The target is an IPExxxVDY family protein from Flavobacteriales, or possibly one domain of it.

Target sequence: MAKKYFLRDDITYDFGLIAVHSVIEGFSLAYILNKTLKGKFKRSFSNEIINSANFEFFKWEIKKENIDCSLISNQKKIKSKIKKSNTSLFFFEETKKVSLIDSLENVDYFIKINSGLEINFVVEKIKSLPEIILSYIINNKKIKSKFNLIID

The starting design is a 70-residue minibinder: SEEEELEELQEHIEWVMSPIKKSIAADVEIAKKASGKEREQALRKIKALRILLRKYERKLMRVLAKRAAQ

The two are predicted to dock like this:
Amino acid sequence: MAKKYFLRDDITYDFGLIAVHSVIEGFSLAYILNKTLKGKFKRSFSNEIINSANFEFFKWEIKKENIDCSLISNQKKIKSKIKKSNTSLFFFEETKKVSLIDSLENVDYFIKINSGLEINFVVEKIKSLPEIILSYIINNKKIKSKFNLIID
Amino acid sequence: SEEEELEELQEHIEWVMSPIKKSIAADVEIAKKASGKEREQALRKIKALRILLRKYERKLMRVLAKRAAQ
């Protein structure tokens, strides 16, 4: 009894997490988000886990204004060569998508808000953008805990 | 455990399917009333949302099948 209360009440995930479905490339999405949110998402290599795995990562961090937000691609494309048949001299090149968070494979991007922006404001501001098919808040505690292991 | 992960995945899928359907309904209303580029945008979003909904529906069926097998 006491152990359950302590773990649940004492462990909170203060950051906001937004799933974004969009078919445009990360630089284009960052640009549109910067325009819409008056933000400064910039391509970053500072997260070692994301960088070493070759996923795109954009950071909007202004310590003086207490702003700390990230735009993270959940998808990357890898190319593989597939032989059409054992007797064919042809190789078929196939582009395969690999997800950063495999259980959320349909999500294209995440916006992580550590501080500086209110999550409902962000979702409401971006959901009408023509480049964003769908956006929603991820509140599931176990899903958010997976992000603590990967995304700072 | 795998069972707990499947339950969490099912909850996420069901959570997302509702706003997808709501967004489709909203864009259908826009497409009925708007013209030009606004109408085209709504139609493109409806098409993309229906494709996304079918992906989630298929994934839901796979998750339900896995849970029934346990």

The site on the target combines strand residues (His21, Ile133, Leu134, Tyr136, Ile137), loop residues (Ser103 to Val107, Leu129, Pro130, Ile132) and the helical Lys127 and Lys142. Two binder helices face it.

All structures here are computed, and every effect on binding is a prediction drawn from how a model scores the interface, not a measurement. Each variant makes one change to the incumbent, the best binder so far.

## Lys55Arg

What does arginine do at binder position 55? Lys55, on helix 2, only grazes the target's Asn106. The variant is level with the incumbent by the score and is not kept. Arginine grazes Asn106 too, so the swap probably alters little.

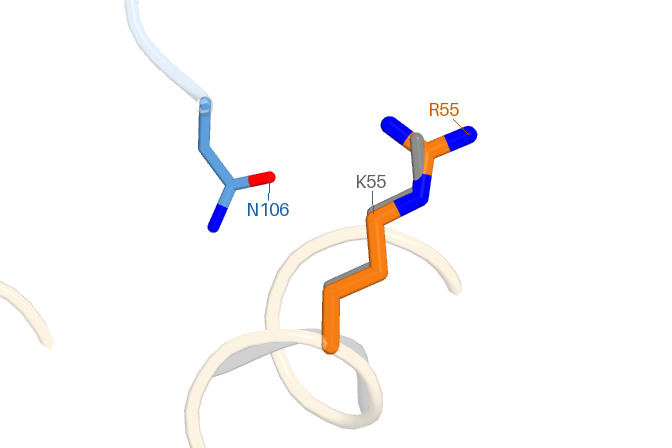
Lys55Arg beside target Asn106, with the old side chain gray, the new one orange and target residues blue. Here and below, any dashes link polar atoms that lie close in one sampled model; the description keeps to bonds found in a majority of the models.

## Leu52Ala

How does a small side chain fare at position 52? Leu52, on helix 2, rests against the target's His21 and Asn106. By the score, alanine is far inferior. The model finds no reliable pose, perhaps because a methyl group cannot fill the space leucine occupied.

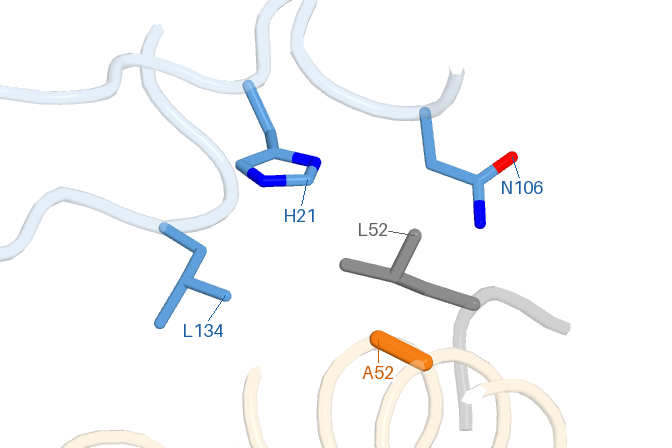
Leu52Ala with target His21, Asn106 and Leu134.

## Glu8Arg

What follows from reversing a charge? Glu8, on helix 1, forms a salt bridge with the target's Lys142. This variant is inferior by the score. Arginine hardly reaches Lys142, although binder Trp15 gains contact with target Ile137. Like charges have replaced an attractive pair, which likely explains the drop.

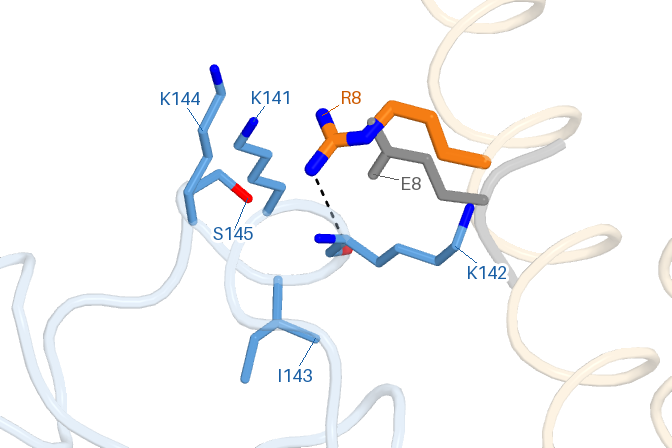
Glu8Arg with target Lys141 through Ser145.

## Gln41Phe

How does an aromatic ring do at position 41? Gln41, on helix 2, lies against the target's Pro130. The score marks phenylalanine as inferior. It still meets Pro130, and binder Trp15 picks up target Asn139, so the contacts leave the decline unexplained.

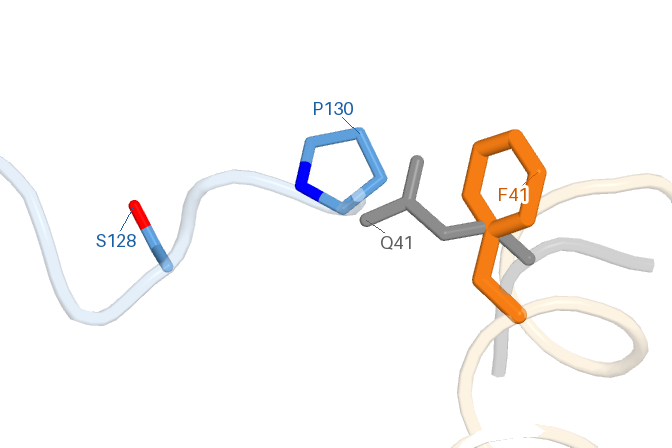
Gln41Phe with target Ser128 and Pro130.

## Glu8Pro

What about proline in place of Glu8, the partner of target Lys142? The result is inferior by the score. Proline makes no lasting target contact, while binder Trp15 gains target Ile137. As with arginine, losing the acid is a plausible cause, and proline may also disturb the helix.

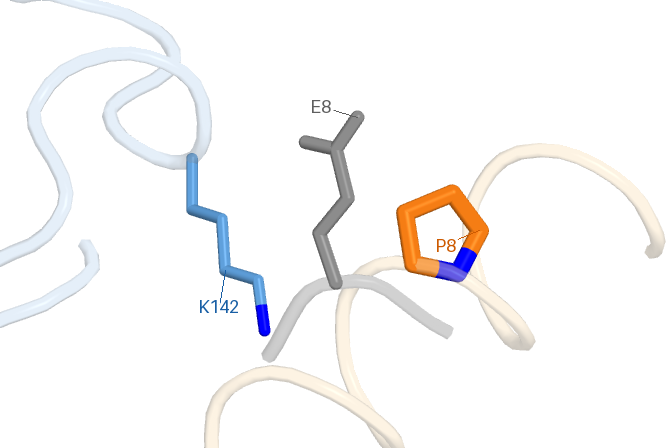
Pro replacing Glu8, near target Lys142.

## Lys59Arg

Does the kind of positive side chain matter at position 59? Lys59, on helix 2, hydrogen-bonds to the backbone of target Ser103 and forms a salt bridge with target Glu105. The score shows no real difference, and the incumbent stays. Arginine keeps both interactions and also leans on Glu105, apparently doing much the same job.

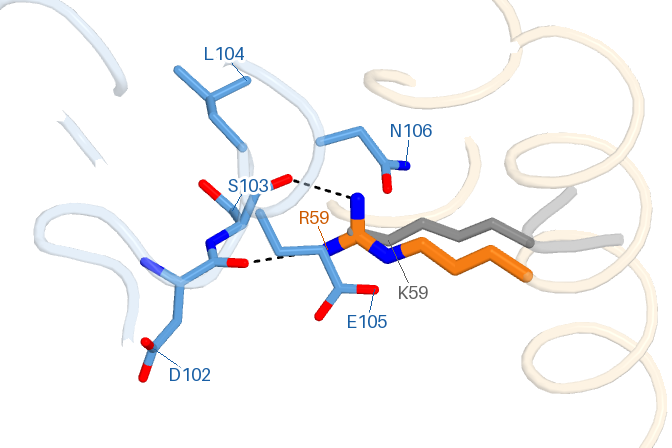
Lys59Arg with target Asp102 through Asn106.

## His12Asp

What does an acid do at position 12? His12, on helix 1, nestles against the target's Leu104 and Ile143. The variant ties by the score and is set aside.

Aspartate gives up Leu104, keeps Ile143, hydrogen-bonds to target Ser103 and pairs with target Lys146. Binder Glu8 switches from target Lys142 to Lys146, and binder Glu11 takes over Lys142. Binder Leu9 settles on Ser103, while binder Lys45 stops resting on target Pro130. These gains and losses seem to cancel.

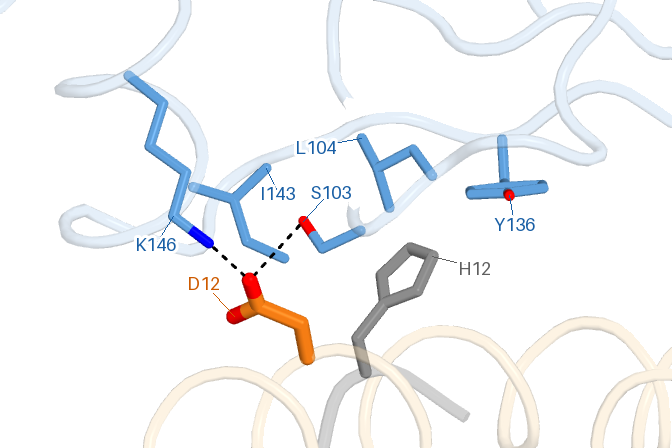
His12Asp with target Ser103, Leu104, Tyr136, Ile143 and Lys146.

## Leu52Met

How does a flexible hydrophobic chain compare with Leu52, which meets target His21 and Asn106? Methionine is inferior by the score. It holds His21 but loses Asn106, suggesting that its unbranched chain only partly reproduces leucine's fit.

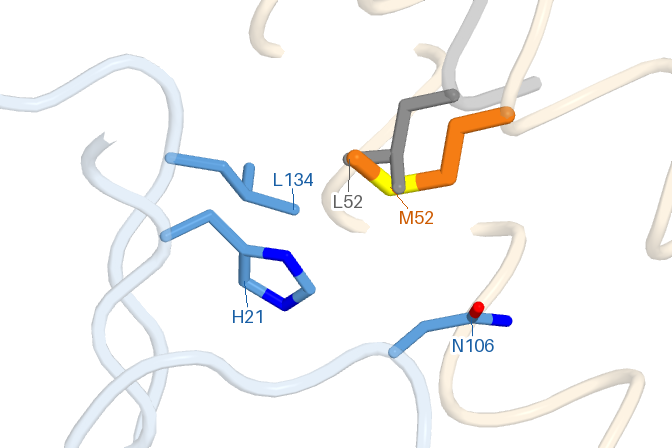
Leu52Met with target His21, Asn106 and Leu134.

## Leu52Ile

And how does leucine's isomer fare against the same two target residues? Isoleucine proves far inferior by the score, with no dependable pose. It matches leucine in size but branches closer to the backbone. Together with alanine and methionine, this suggests that the position needs both reach and a particular shape.

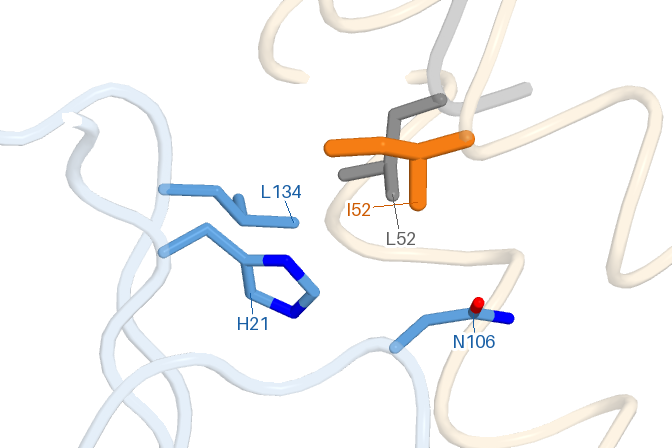
Leu52Ile with target His21, Asn106 and Leu134.

## Leu9Thr

What happens with a small polar residue at position 9? Leu9, on helix 1, just brushes the target's Ser103. By the score, the variant is inferior. Threonine has no persistent target contact, and the salt bridge from binder Glu8 to target Lys142 disappears. Threonine favors helices less than leucine does and may unsettle this stretch.

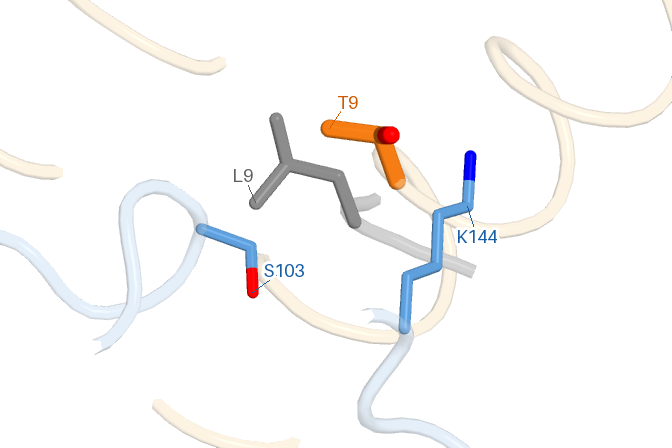
Leu9Thr with target Ser103 and Lys144.

## Lys45Val

What does a short hydrophobic residue do at position 45? Lys45, on helix 2, hydrogen-bonds to the backbone of target Leu129 and Ile132 and lies against Pro130. Valine is far inferior by the score. No convincing pose emerges, probably because valine has nothing to donate to those backbone oxygens.

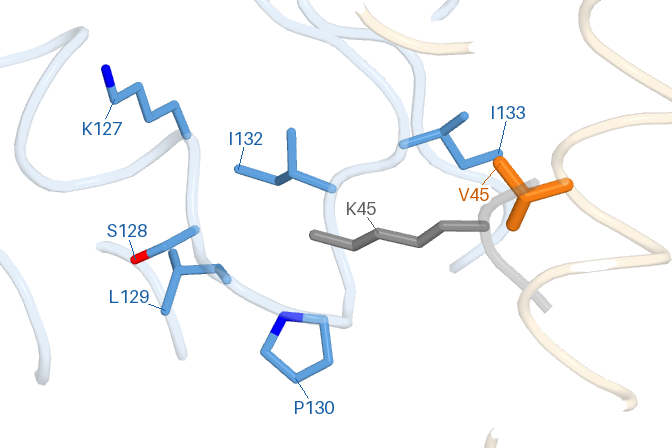
Lys45Val with target Lys127 through Pro130, Ile132 and Ile133.

## Lys45Ser

How does a hydroxyl compare with the amine of Lys45 at that same target backbone? The score rates serine far inferior, and the model cannot place the binder with confidence. Serine can donate a hydrogen bond, but it is uncharged and likely too short to reach.

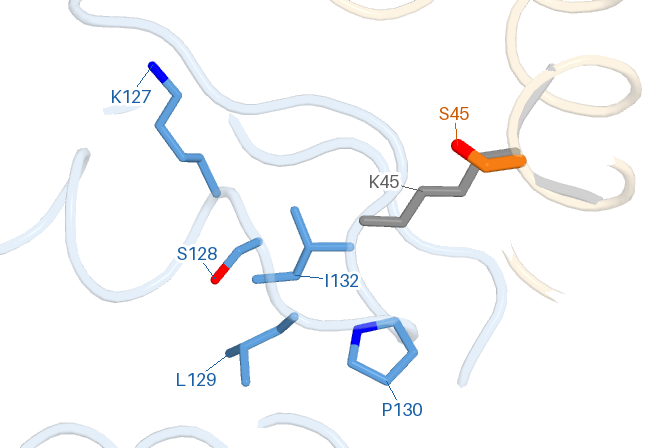
Lys45Ser overlaid on the incumbent's pose, with target Lys127 through Pro130 and Ile132.

## His12Tyr

What does a larger ring do in place of His12, beside target Leu104 and Ile143? Tyrosine is superior by the score, and this variant becomes the incumbent.

Tyr12 keeps both contacts and adds a hydrogen bond to target Tyr136. Binder Leu9 now rests on target Ser103. Unlike aspartate, tyrosine adds a polar link without giving up Leu104, which may explain the gain. The bridge from binder Glu8 to target Lys142 is lost, so that pair is not essential in every setting.

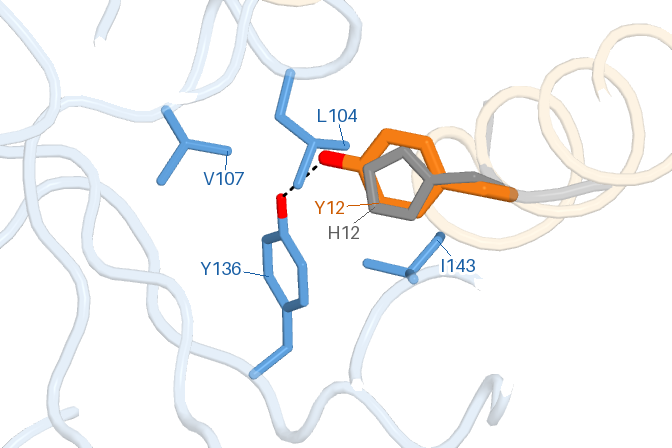
His12Tyr with target Leu104, Val107, Tyr136 and Ile143.

## Lys45Tyr

How does tyrosine fare in place of Lys45, the donor to the backbone of target Leu129 and Ile132? Against the new incumbent, it is far inferior by the score and yields no trustworthy pose. It has length and a donor group, but is rigid and neutral. The replacements tried here all point to a need for lysine's flexible reach and charged tip.

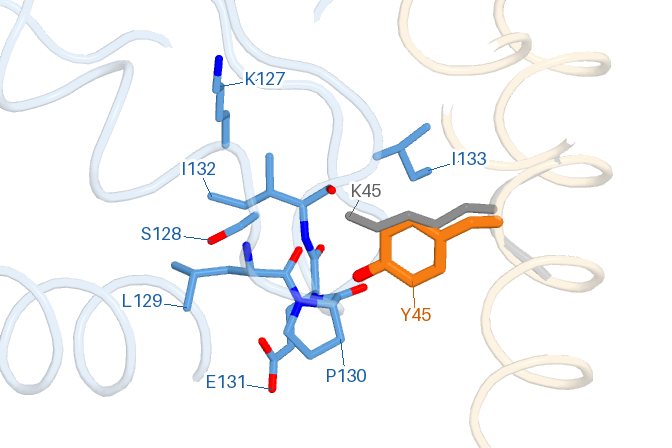
Lys45Tyr overlaid on the incumbent's pose, with target Lys127 through Ile133.

## Lys59Asn

What does a short, neutral amide do at position 59? In the incumbent, Lys59 lies against target Glu105 and forms a salt bridge with it. The score finds asparagine superior, so it is carried forward alongside Tyr12.

Asn59 hydrogen-bonds to both Glu105 and Asn106 of the target. Binder Glu8 regains target Lys142, while binder Tyr12 loses target Ile143. A compact amide may match this loop more closely than the long, charged lysine or arginine.

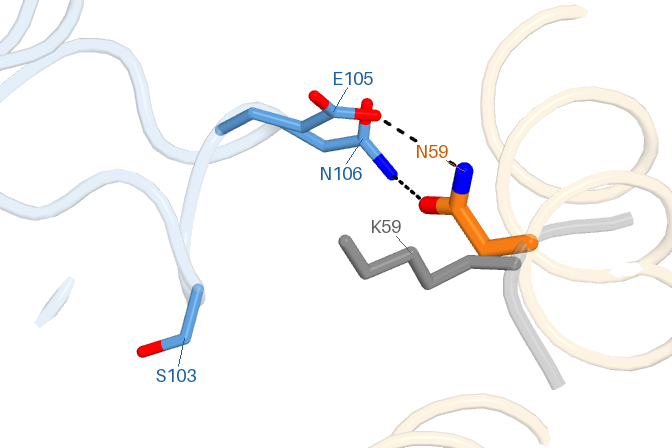
Lys59Asn with target Ser103, Glu105 and Asn106.

## Trp15Phe

Does ring size matter at position 15? Trp15, on helix 1, sits against the target's Tyr136. By the score, phenylalanine is far inferior. The pose becomes uncertain, which suggests that the broader surface of tryptophan helps seat this helix.

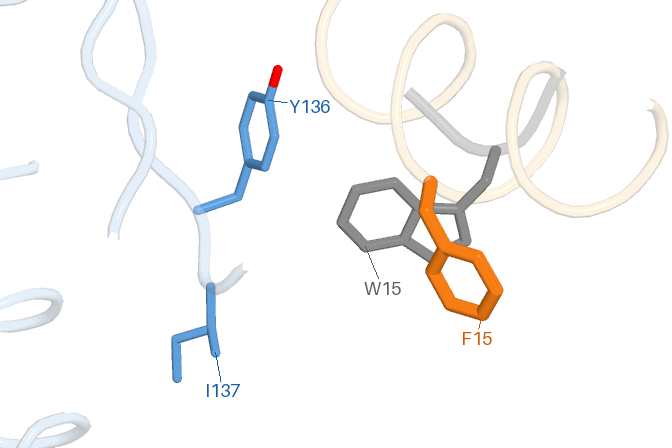
Trp15Phe overlaid on the incumbent's pose, with target Tyr136 and Ile137.

## Lys21Arg

What does a like-for-like change do away from the interface? The binder's Lys21, on helix 1, has no consistent target contact. The variant is far inferior by the score. Arginine makes no steady contact either, yet the distant binder Asn59 loses its hydrogen bond to target Asn106. The contacts offer no clear reason for so large a drop.

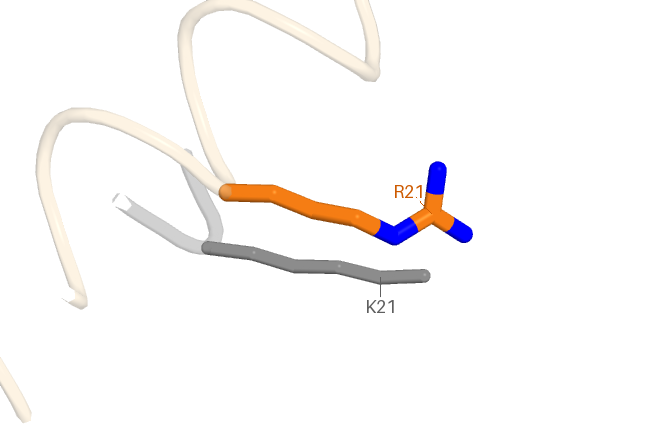
Lys21Arg, with no target residue close enough to draw.

## Val16Ile

What does one more carbon do at position 16? Val16, on helix 1, is in contact with the target's Tyr136. Isoleucine comes out far inferior by the score.

The pose shifts, and Ile16 meets target Leu104 instead. Binder Glu8 trades target Lys142 for Lys146 and Phe147, binder Leu9 moves from target Ser103 to Phe147, and binder Tyr12 loses Leu104. The extra bulk probably does not fit the original arrangement.

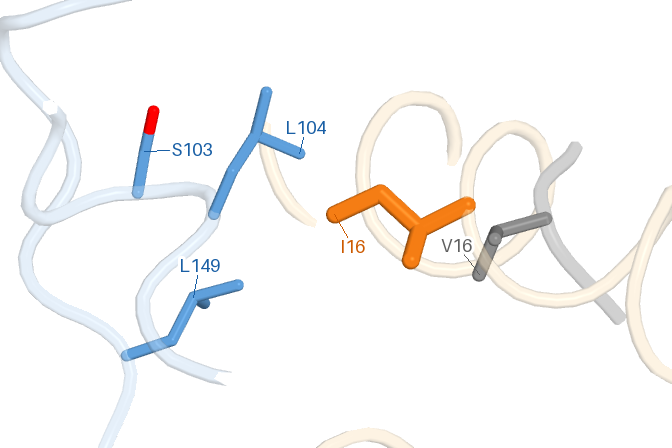
Val16Ile, with the old binder overlaid on the new pose, and target Ser103, Leu104 and Leu149.

## The resulting design

The best design overall carries His12Tyr+Lys59Asn. It is far superior to the start by the score, and its interface is predicted with confidence.

Final sequence: SEEEELEELQEYIEWVMSPIKKSIAADVEIAKKASGKEREQALRKIKALRILLRKYERNLMRVLAKRAAQ

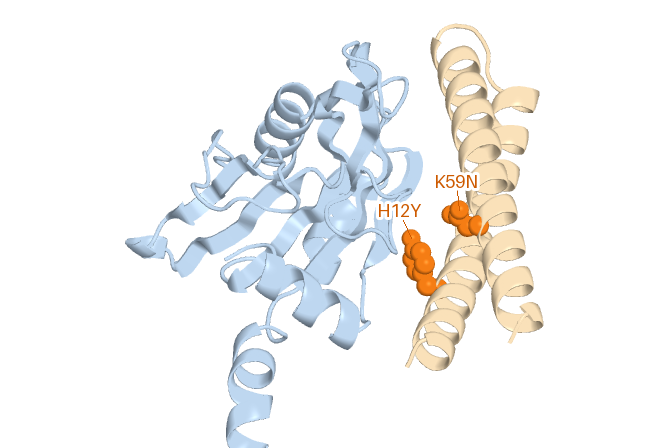
The whole final complex, with the target pale blue, the binder pale orange and the side chains that differ from the start as orange spheres.

## What this target wants

On helix 1, the predictions favor a cluster around target Tyr136: a hydrogen-bonding tyrosine at binder position 12, a broad tryptophan at 15 and a compact valine at 16. They also prefer glutamate at 8, near target Lys142, and leucine at 9, beside target Ser103.

On helix 2, they favor lysine at 45 to reach the target backbone around Ile132, leucine at 52 against target His21, and asparagine at 59 to link target Glu105 and Asn106. Binder Ile20, Ala48, Leu49 and Tyr56 add packing against target Leu134, Ile133, His21 and Asn106, but were never varied. Positions 55 and 59 tolerate arginine in place of lysine, with no predicted gain.

The predictions argue most strongly against replacing Lys45, shortening or reshaping Leu52, shrinking Trp15 and enlarging Val16. They also disfavor arginine or proline at 8 and threonine at 9, as well as phenylalanine at 41 and arginine at 21, though for those last two the reason is unclear.